Target, the ribosomal processing cysteine protease Prp: MIRAVFGRDRVTVMGHAGYAPKGQDIVCAAASALVFALIGSLRQEENLREVVIRPGYVTAAAKGPCRAELELVRCGLAQLAAQYPQCVEVEGNCR

Starting design, a 93-residue minibinder: MKSYKEIAKEFVKNAFDGDDQEKIFEVFEKLQNKFGKYWKEIMAIIESDFIKAAEEASKNGKKLSEEEMKKIAEKILKNMIEAFKKIEKASKS

The site centers on a Prp helix where small residues (Ala29, Ala30, Ala33, Ala37, Gly40) lie among larger hydrophobic ones (Ile26, Leu34, Phe36, Ile39). The target's Arg43, Gln44 and Glu45 form a polar end, and its loops around Lys22 and Tyr84 offer further contacts. The binder covers this surface mainly with its first three helices. Every structure here, and every judgment that a replacement helps, harms or preserves binding, comes from computation rather than measurement. Each step modifies the parent sequence, meaning the best binder so far.

Step 1 combines Asp19Leu, Glu22Thr and Glu47Lys, and is computed to be strongly unfavorable. In the parent sequence, loop residue Asp19 forms a salt bridge with Prp Lys22, Glu22 in helix 2 grazes Prp Ile53, and Glu47 in helix 3 lies against Prp Leu34 and Ala37. The variant cannot be placed reliably on the target. Removing the salt bridge is one plausible cost, but the three effects are inseparable.

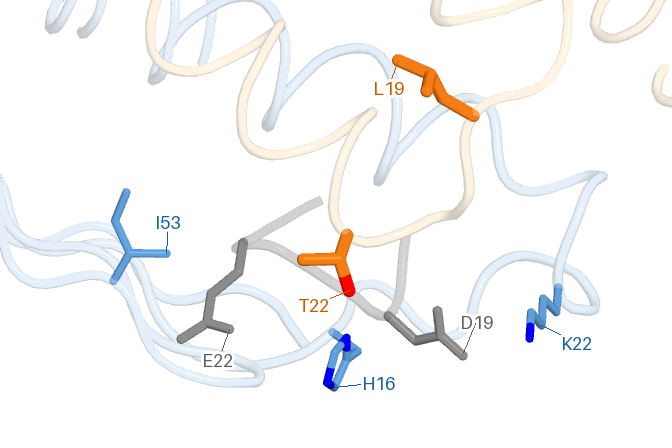
Asp19Leu and Glu22Thr overlaid on the parent pose, with old side chains gray, new ones orange, and Prp His16, Lys22 and Ile53 blue. Dashes in these pictures mark polar contacts in a single prediction; the text counts only contacts that most of the models share.

Step 2, Phe25Leu with Gln32Met and Leu64Phe, is far inferior by the score. In binder helix 2, Phe25 rests on Prp Phe36, Ile39 and Ile53, while Gln32 hydrogen-bonds to the target's Arg43 and Gly40 backbone. Loop residue Leu64 only brushes Prp Tyr19. No dependable complex emerges, perhaps because leucine covers less hydrophobic surface and methionine lacks the hydrogen-bonding amide.

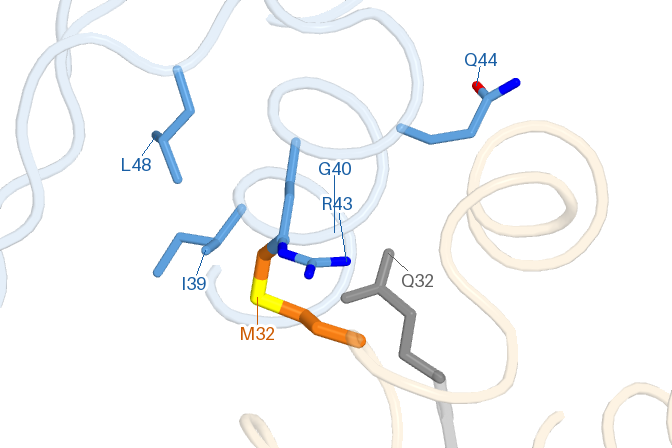
Gln32Met beside Prp Gly40, Arg43 and Gln44.

Ile24Tyr, Ser58Trp and Glu66Thr make up step 3, which is predicted to be severely damaging. The binder's Ile24 touches Prp Phe36, its Ser58 hydrogen-bonds to Prp Gln83, and its helix 4 residue Glu66 meets Prp Gln24. Two large rings at existing contacts could cause crowding, although the new geometry is uncertain.

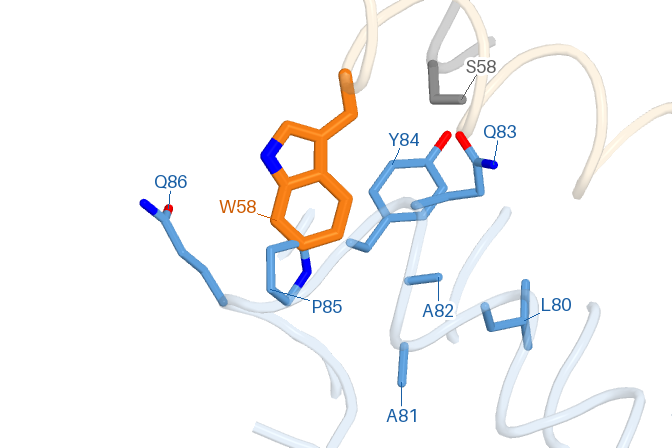
Ser58Trp overlaid on the parent pose near Prp Gln83 and Tyr84.

With Glu22Val, Gly36Leu and Met43Val, the step 4 variant is much less likely to bind, by the model. Binder Glu22 is peripheral, but the backbone of loop residue Gly36 hydrogen-bonds to Prp Gln44, and Met43 in helix 3 covers Prp Ala37. Leucine may restrict the loop, and beta-branched valine suits helices poorly. Without a trustworthy pose, both explanations remain guesses.

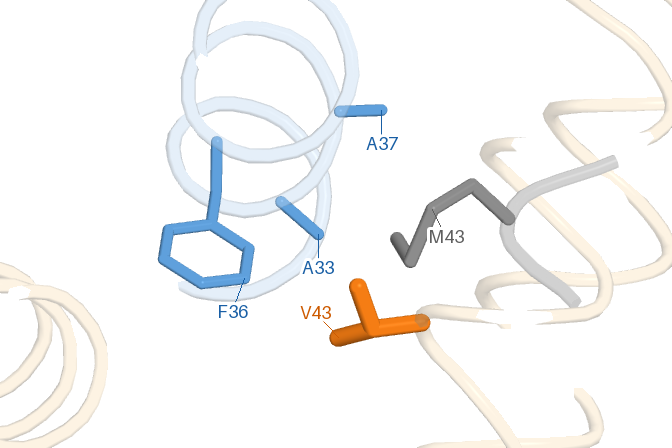
Met43Val with Prp Ala33, Phe36 and Ala37.

Step 5 tests Ile46Phe alone, and it is computed to be highly unfavorable. This helix 3 isoleucine scarcely reaches Prp Ala33, yet replacing it leaves no convincing complex. So faint a contact does not explain the loss; possibly the ring has no room between the binder's helices and the target.

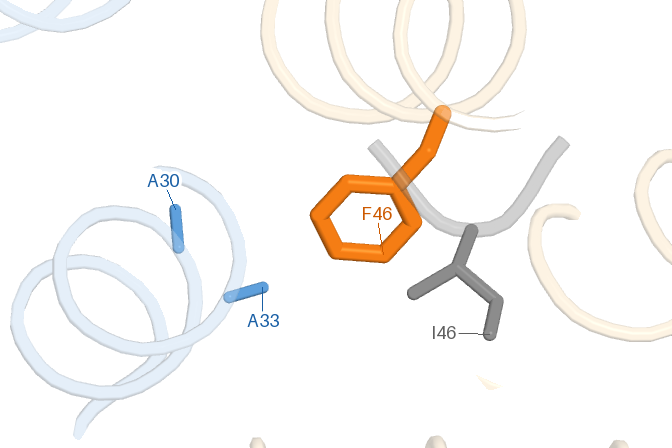
Ile46Phe opposite Prp Ala30 and Ala33.

In step 6, Phe28Trp, Ile46Gln and Ile51Val together are greatly inferior by the score. Binder Phe28 sits against Prp Ala33 and Phe36, at the center of the site, whereas both isoleucines make only marginal contact. The variant has no settled placement. An oversized ring or a polar group in hydrophobic surroundings could be responsible.

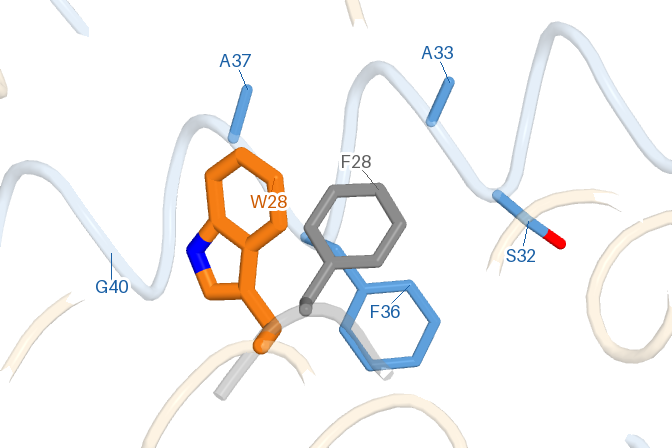
Phe28Trp among Prp Ala33, Phe36, Ala37 and Gly40.

Step 7 introduces Phe25Val, Gln32Asn and Phe50Tyr, a set predicted to be very damaging. The first two shorten helix 2 side chains that reach the target. The third adds a hydroxyl to a helix 3 ring lying over Prp Ile26, Ala29, Ala30 and Ala33, whose side chains offer no hydrogen-bond partner. Any of these might account for the lack of a reliable pose.

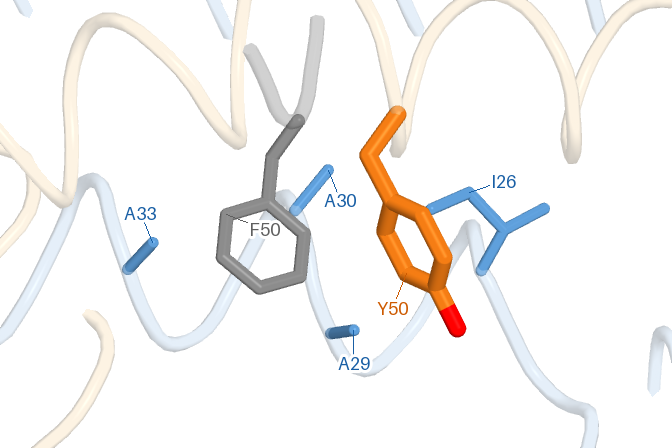
Phe50Tyr overlaid on the parent pose with Prp Ile26, Ala29, Ala30 and Ala33.

Ala54Tyr, step 8, makes the design far less likely to bind, by the model. The backbone of this helix 3 alanine hydrogen-bonds to Prp Tyr84. Such a close approach probably leaves little space for a ring, though the variant's own contacts cannot be assigned.

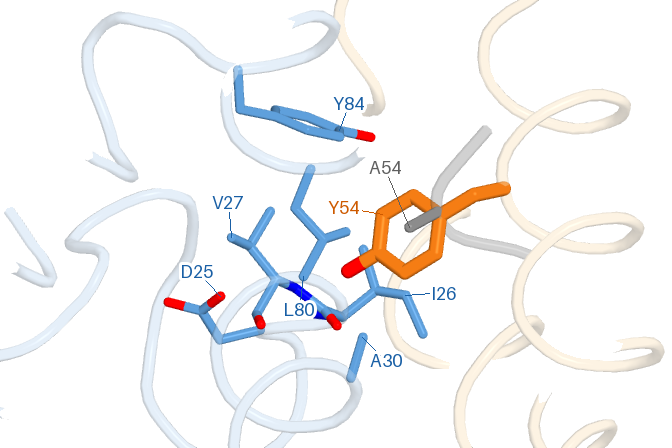
Ala54Tyr overlaid on the parent pose near Prp Ile26, Ala30, Leu80 and Tyr84.

Step 9 combines Glu29Asp, Trp39Phe and Met43Leu, and is computed to be favorable. In helix 2, Asp29 preserves the salt bridge to Prp Arg43. In helix 3, Phe39 stays on Prp Gly40 and trades the target's Ser41 for Gln44, while Leu43 keeps Prp Ala37 and adds Gly40 and Ser41.

Elsewhere, binder Phe11 gains Prp Phe36, binder Asp19 gains Prp Pro55, and binder Gln21 hydrogen-bonds to the Prp Ile53 backbone. The binder's Ala15 and Asp17 lose their packing against Prp Ala29 and Lys22 respectively, and its Phe16 loses a backbone hydrogen bond to Prp Gly23. This suggests that the whole binder settles differently, with no single replacement identifiable as the cause. All three enter the parent sequence.

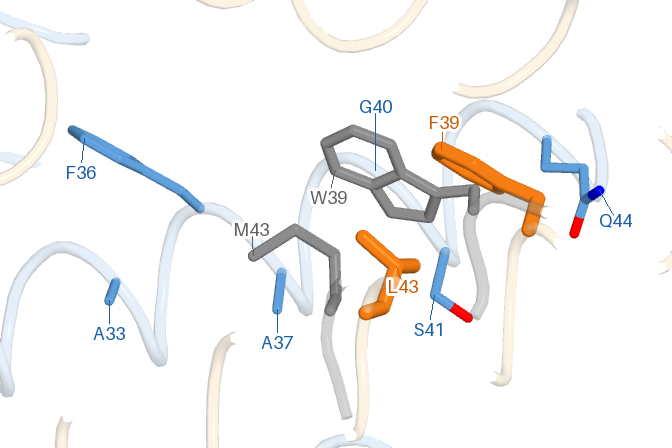
Trp39Phe and Met43Leu along Prp Ala37, Gly40, Ser41 and Gln44.

Ala15Phe, Ile24Asn and Glu47Trp follow in step 10 and are far inferior by the score. Binder Ile24 now contacts Prp Phe36 and Ile53, a hydrophobic pair ill suited to asparagine. The other replacements put large rings close to the central target helix. Either polarity or bulk may be why no credible complex appears.

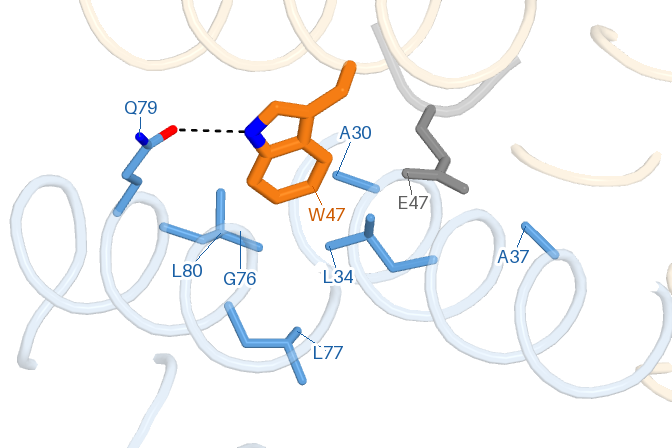
Glu47Trp near Prp Leu34, Ala37, Gly76 and Leu80.

Step 11, Lys9Glu, is predicted to be tolerated, with essentially no change. Neither side chain at this helix 1 position makes lasting contact with Prp, which probably explains the indifference to a charge reversal. The parent sequence keeps Lys9.

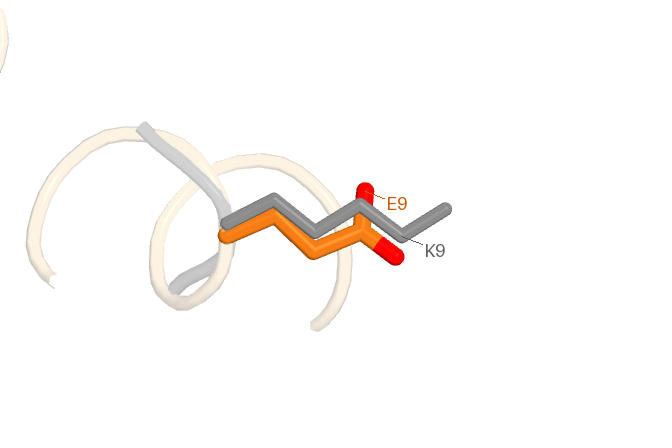
Lys9Glu, with no target residue near enough to draw.

The step 12 replacement, Glu47Ile, is computed to be strongly unfavorable. Because the glutamate lies against Prp Leu34 and Ala37, a hydrophobic residue might seem a natural match, yet the variant finds no secure pose. The contacts alone do not explain this. Glutamate's flexible methylene groups may fit where a beta-branched side chain cannot.

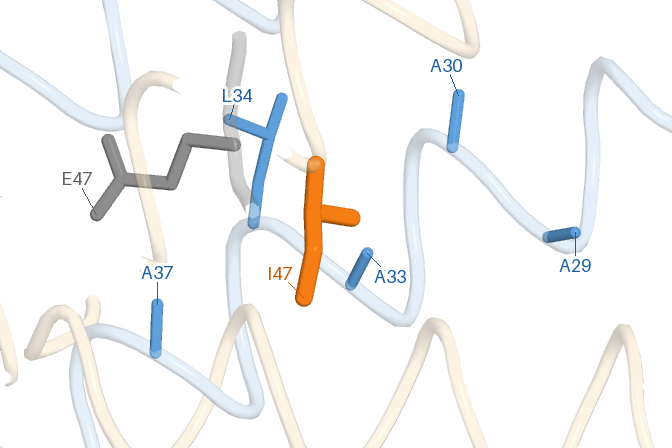
Glu47Ile overlaid on the parent pose beside Prp Ala33, Leu34 and Ala37.

Step 13 tests Ile51Leu, which is predicted to be advantageous. Both isomers reach from helix 3 to Prp Leu34, Gly76 and Leu80, so new partners do not explain the gain. Leucine branches farther from the backbone and may fit this patch better or steady the helix. Leu51 joins the parent sequence.

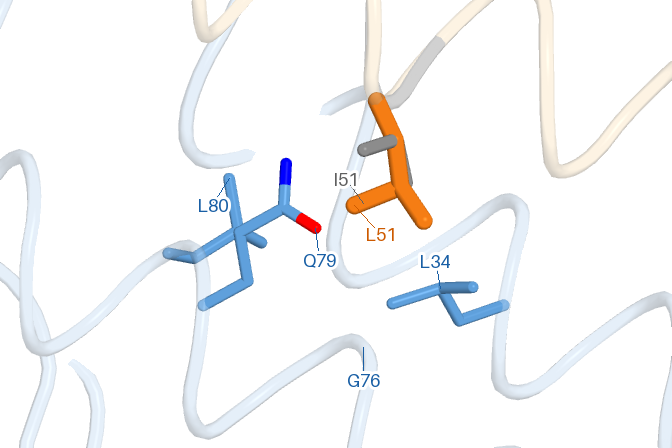
Ile51Leu against Prp Leu34, Gly76, Gln79 and Leu80.

With Gln32Glu, the step 14 design is much less likely to bind, by the model. Binder Gln32 now leans on Prp Gln44, and the variant cannot be positioned with confidence. Since the two side chains have nearly the same shape, the likely problem is placing a charge in the interface or losing the amide.

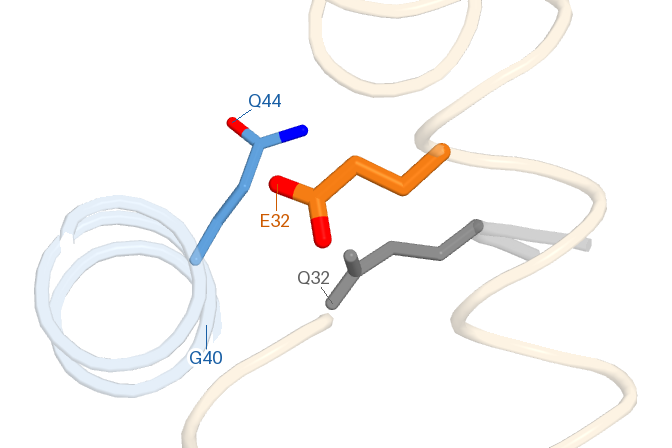
Gln32Glu overlaid on the parent pose with Prp Gly40 and Gln44.

Step 15 brings together Gly18Gln, Asp19Glu and Gln32Glu, and is greatly inferior by the score. In the parent's loop, Gly18 skims Prp Phe36, Ile53 and Arg54, while Asp19 pairs with Prp Lys22 and touches Pro55. The new arrangement is unresolved. Gln32Glu already causes a large loss alone, so little can be concluded about the loop replacements.

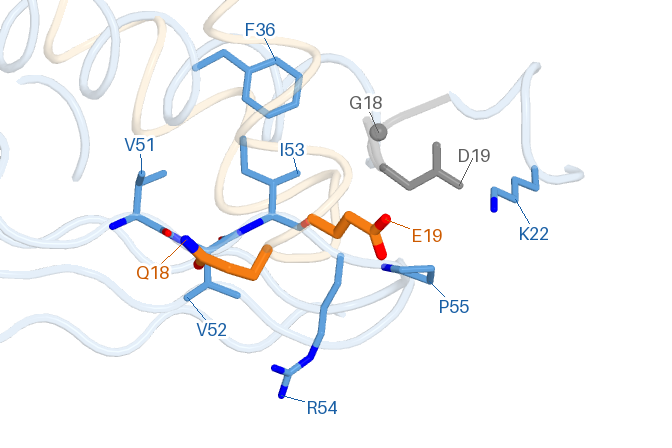
Gly18Gln and Asp19Glu overlaid on the parent pose near Prp Lys22, Ile53, Arg54 and Pro55.

Ala15Leu, in step 16, is predicted to be severely damaging. This helix 1 alanine lightly touches Prp Cys28, Ala29, Ser32, Ala33 and Phe36, and leucine yields no reliable complex. The light contacts probably mark a tight space, a reading also consistent with the variant containing Ala15Phe.

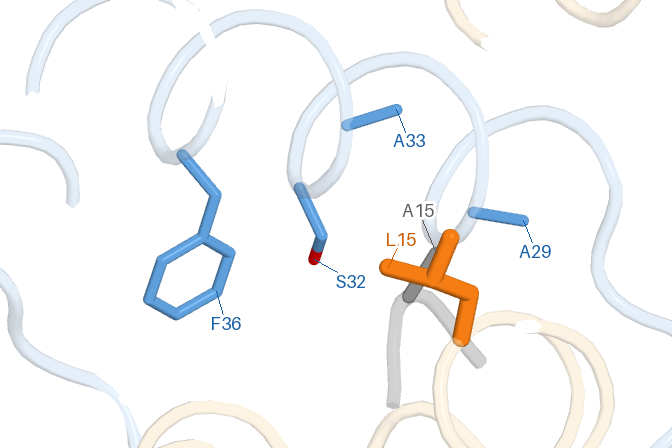
Ala15Leu facing Prp Ala29, Ser32, Ala33 and Phe36.

Step 17, Leu51Met, is about level with the parent sequence by the score. Methionine retains Prp Leu34, Gly76 and Leu80 and also reaches the target's Gln79, without evident benefit. The patch seems to accept either hydrophobic side chain, and Leu51 stays.

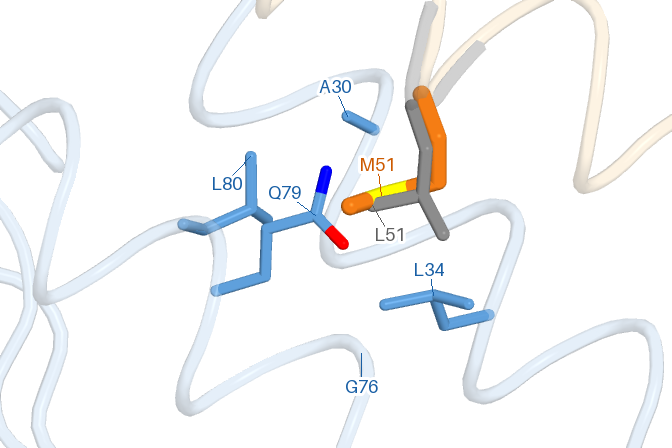
Leu51Met with Prp Leu34, Gly76, Gln79 and Leu80.

The best design overall is that of step 13, carrying Glu29Asp, Trp39Phe, Met43Leu and Ile51Leu. It is far superior to the start by the score, and its interface is predicted with confidence.

Final sequence: MKSYKEIAKEFVKNAFDGDDQEKIFEVFDKLQNKFGKYFKEILAIIESDFLKAAEEASKNGKKLSEEEMKKIAEKILKNMIEAFKKIEKASKS

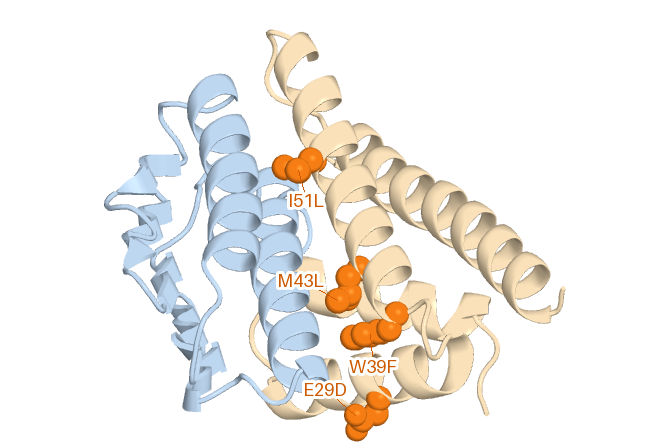
The final complex, with Prp pale blue, the binder pale orange, and side chains that differ from the start as orange spheres.

Against Prp, the predictions favor a closely fitted hydrophobic face. Binder Phe16 and Phe50 cover the region around Prp Ala29, while binder Phe11, Ile24, Phe25 and Phe28 gather around Prp Phe36 and Ile39. The binder's Phe39 and Leu43, favored as a set with Asp29, lie over small residues farther along the target helix. At binder position 51, leucine or methionine suits the patch around Prp Leu34 and Leu80 better than isoleucine.

Polar contacts frame this face. Binder Asp19, Asp29 and Lys40 form salt bridges with Prp Lys22, Arg43 and Glu45 respectively. Binder Gln21 hydrogen-bonds to the Prp Ile53 backbone, and the backbones of binder Ala54 and Ser58 engage Prp Tyr84.

Single replacements give the clearest guidance on what to avoid in the binder: the predictions disfavor added bulk at Ala15, Ile46 and Ala54, a negative charge in place of Gln32, and isoleucine in place of Glu47. They also lean toward preserving the central phenylalanines and Ile24, although that evidence comes only from combined replacements.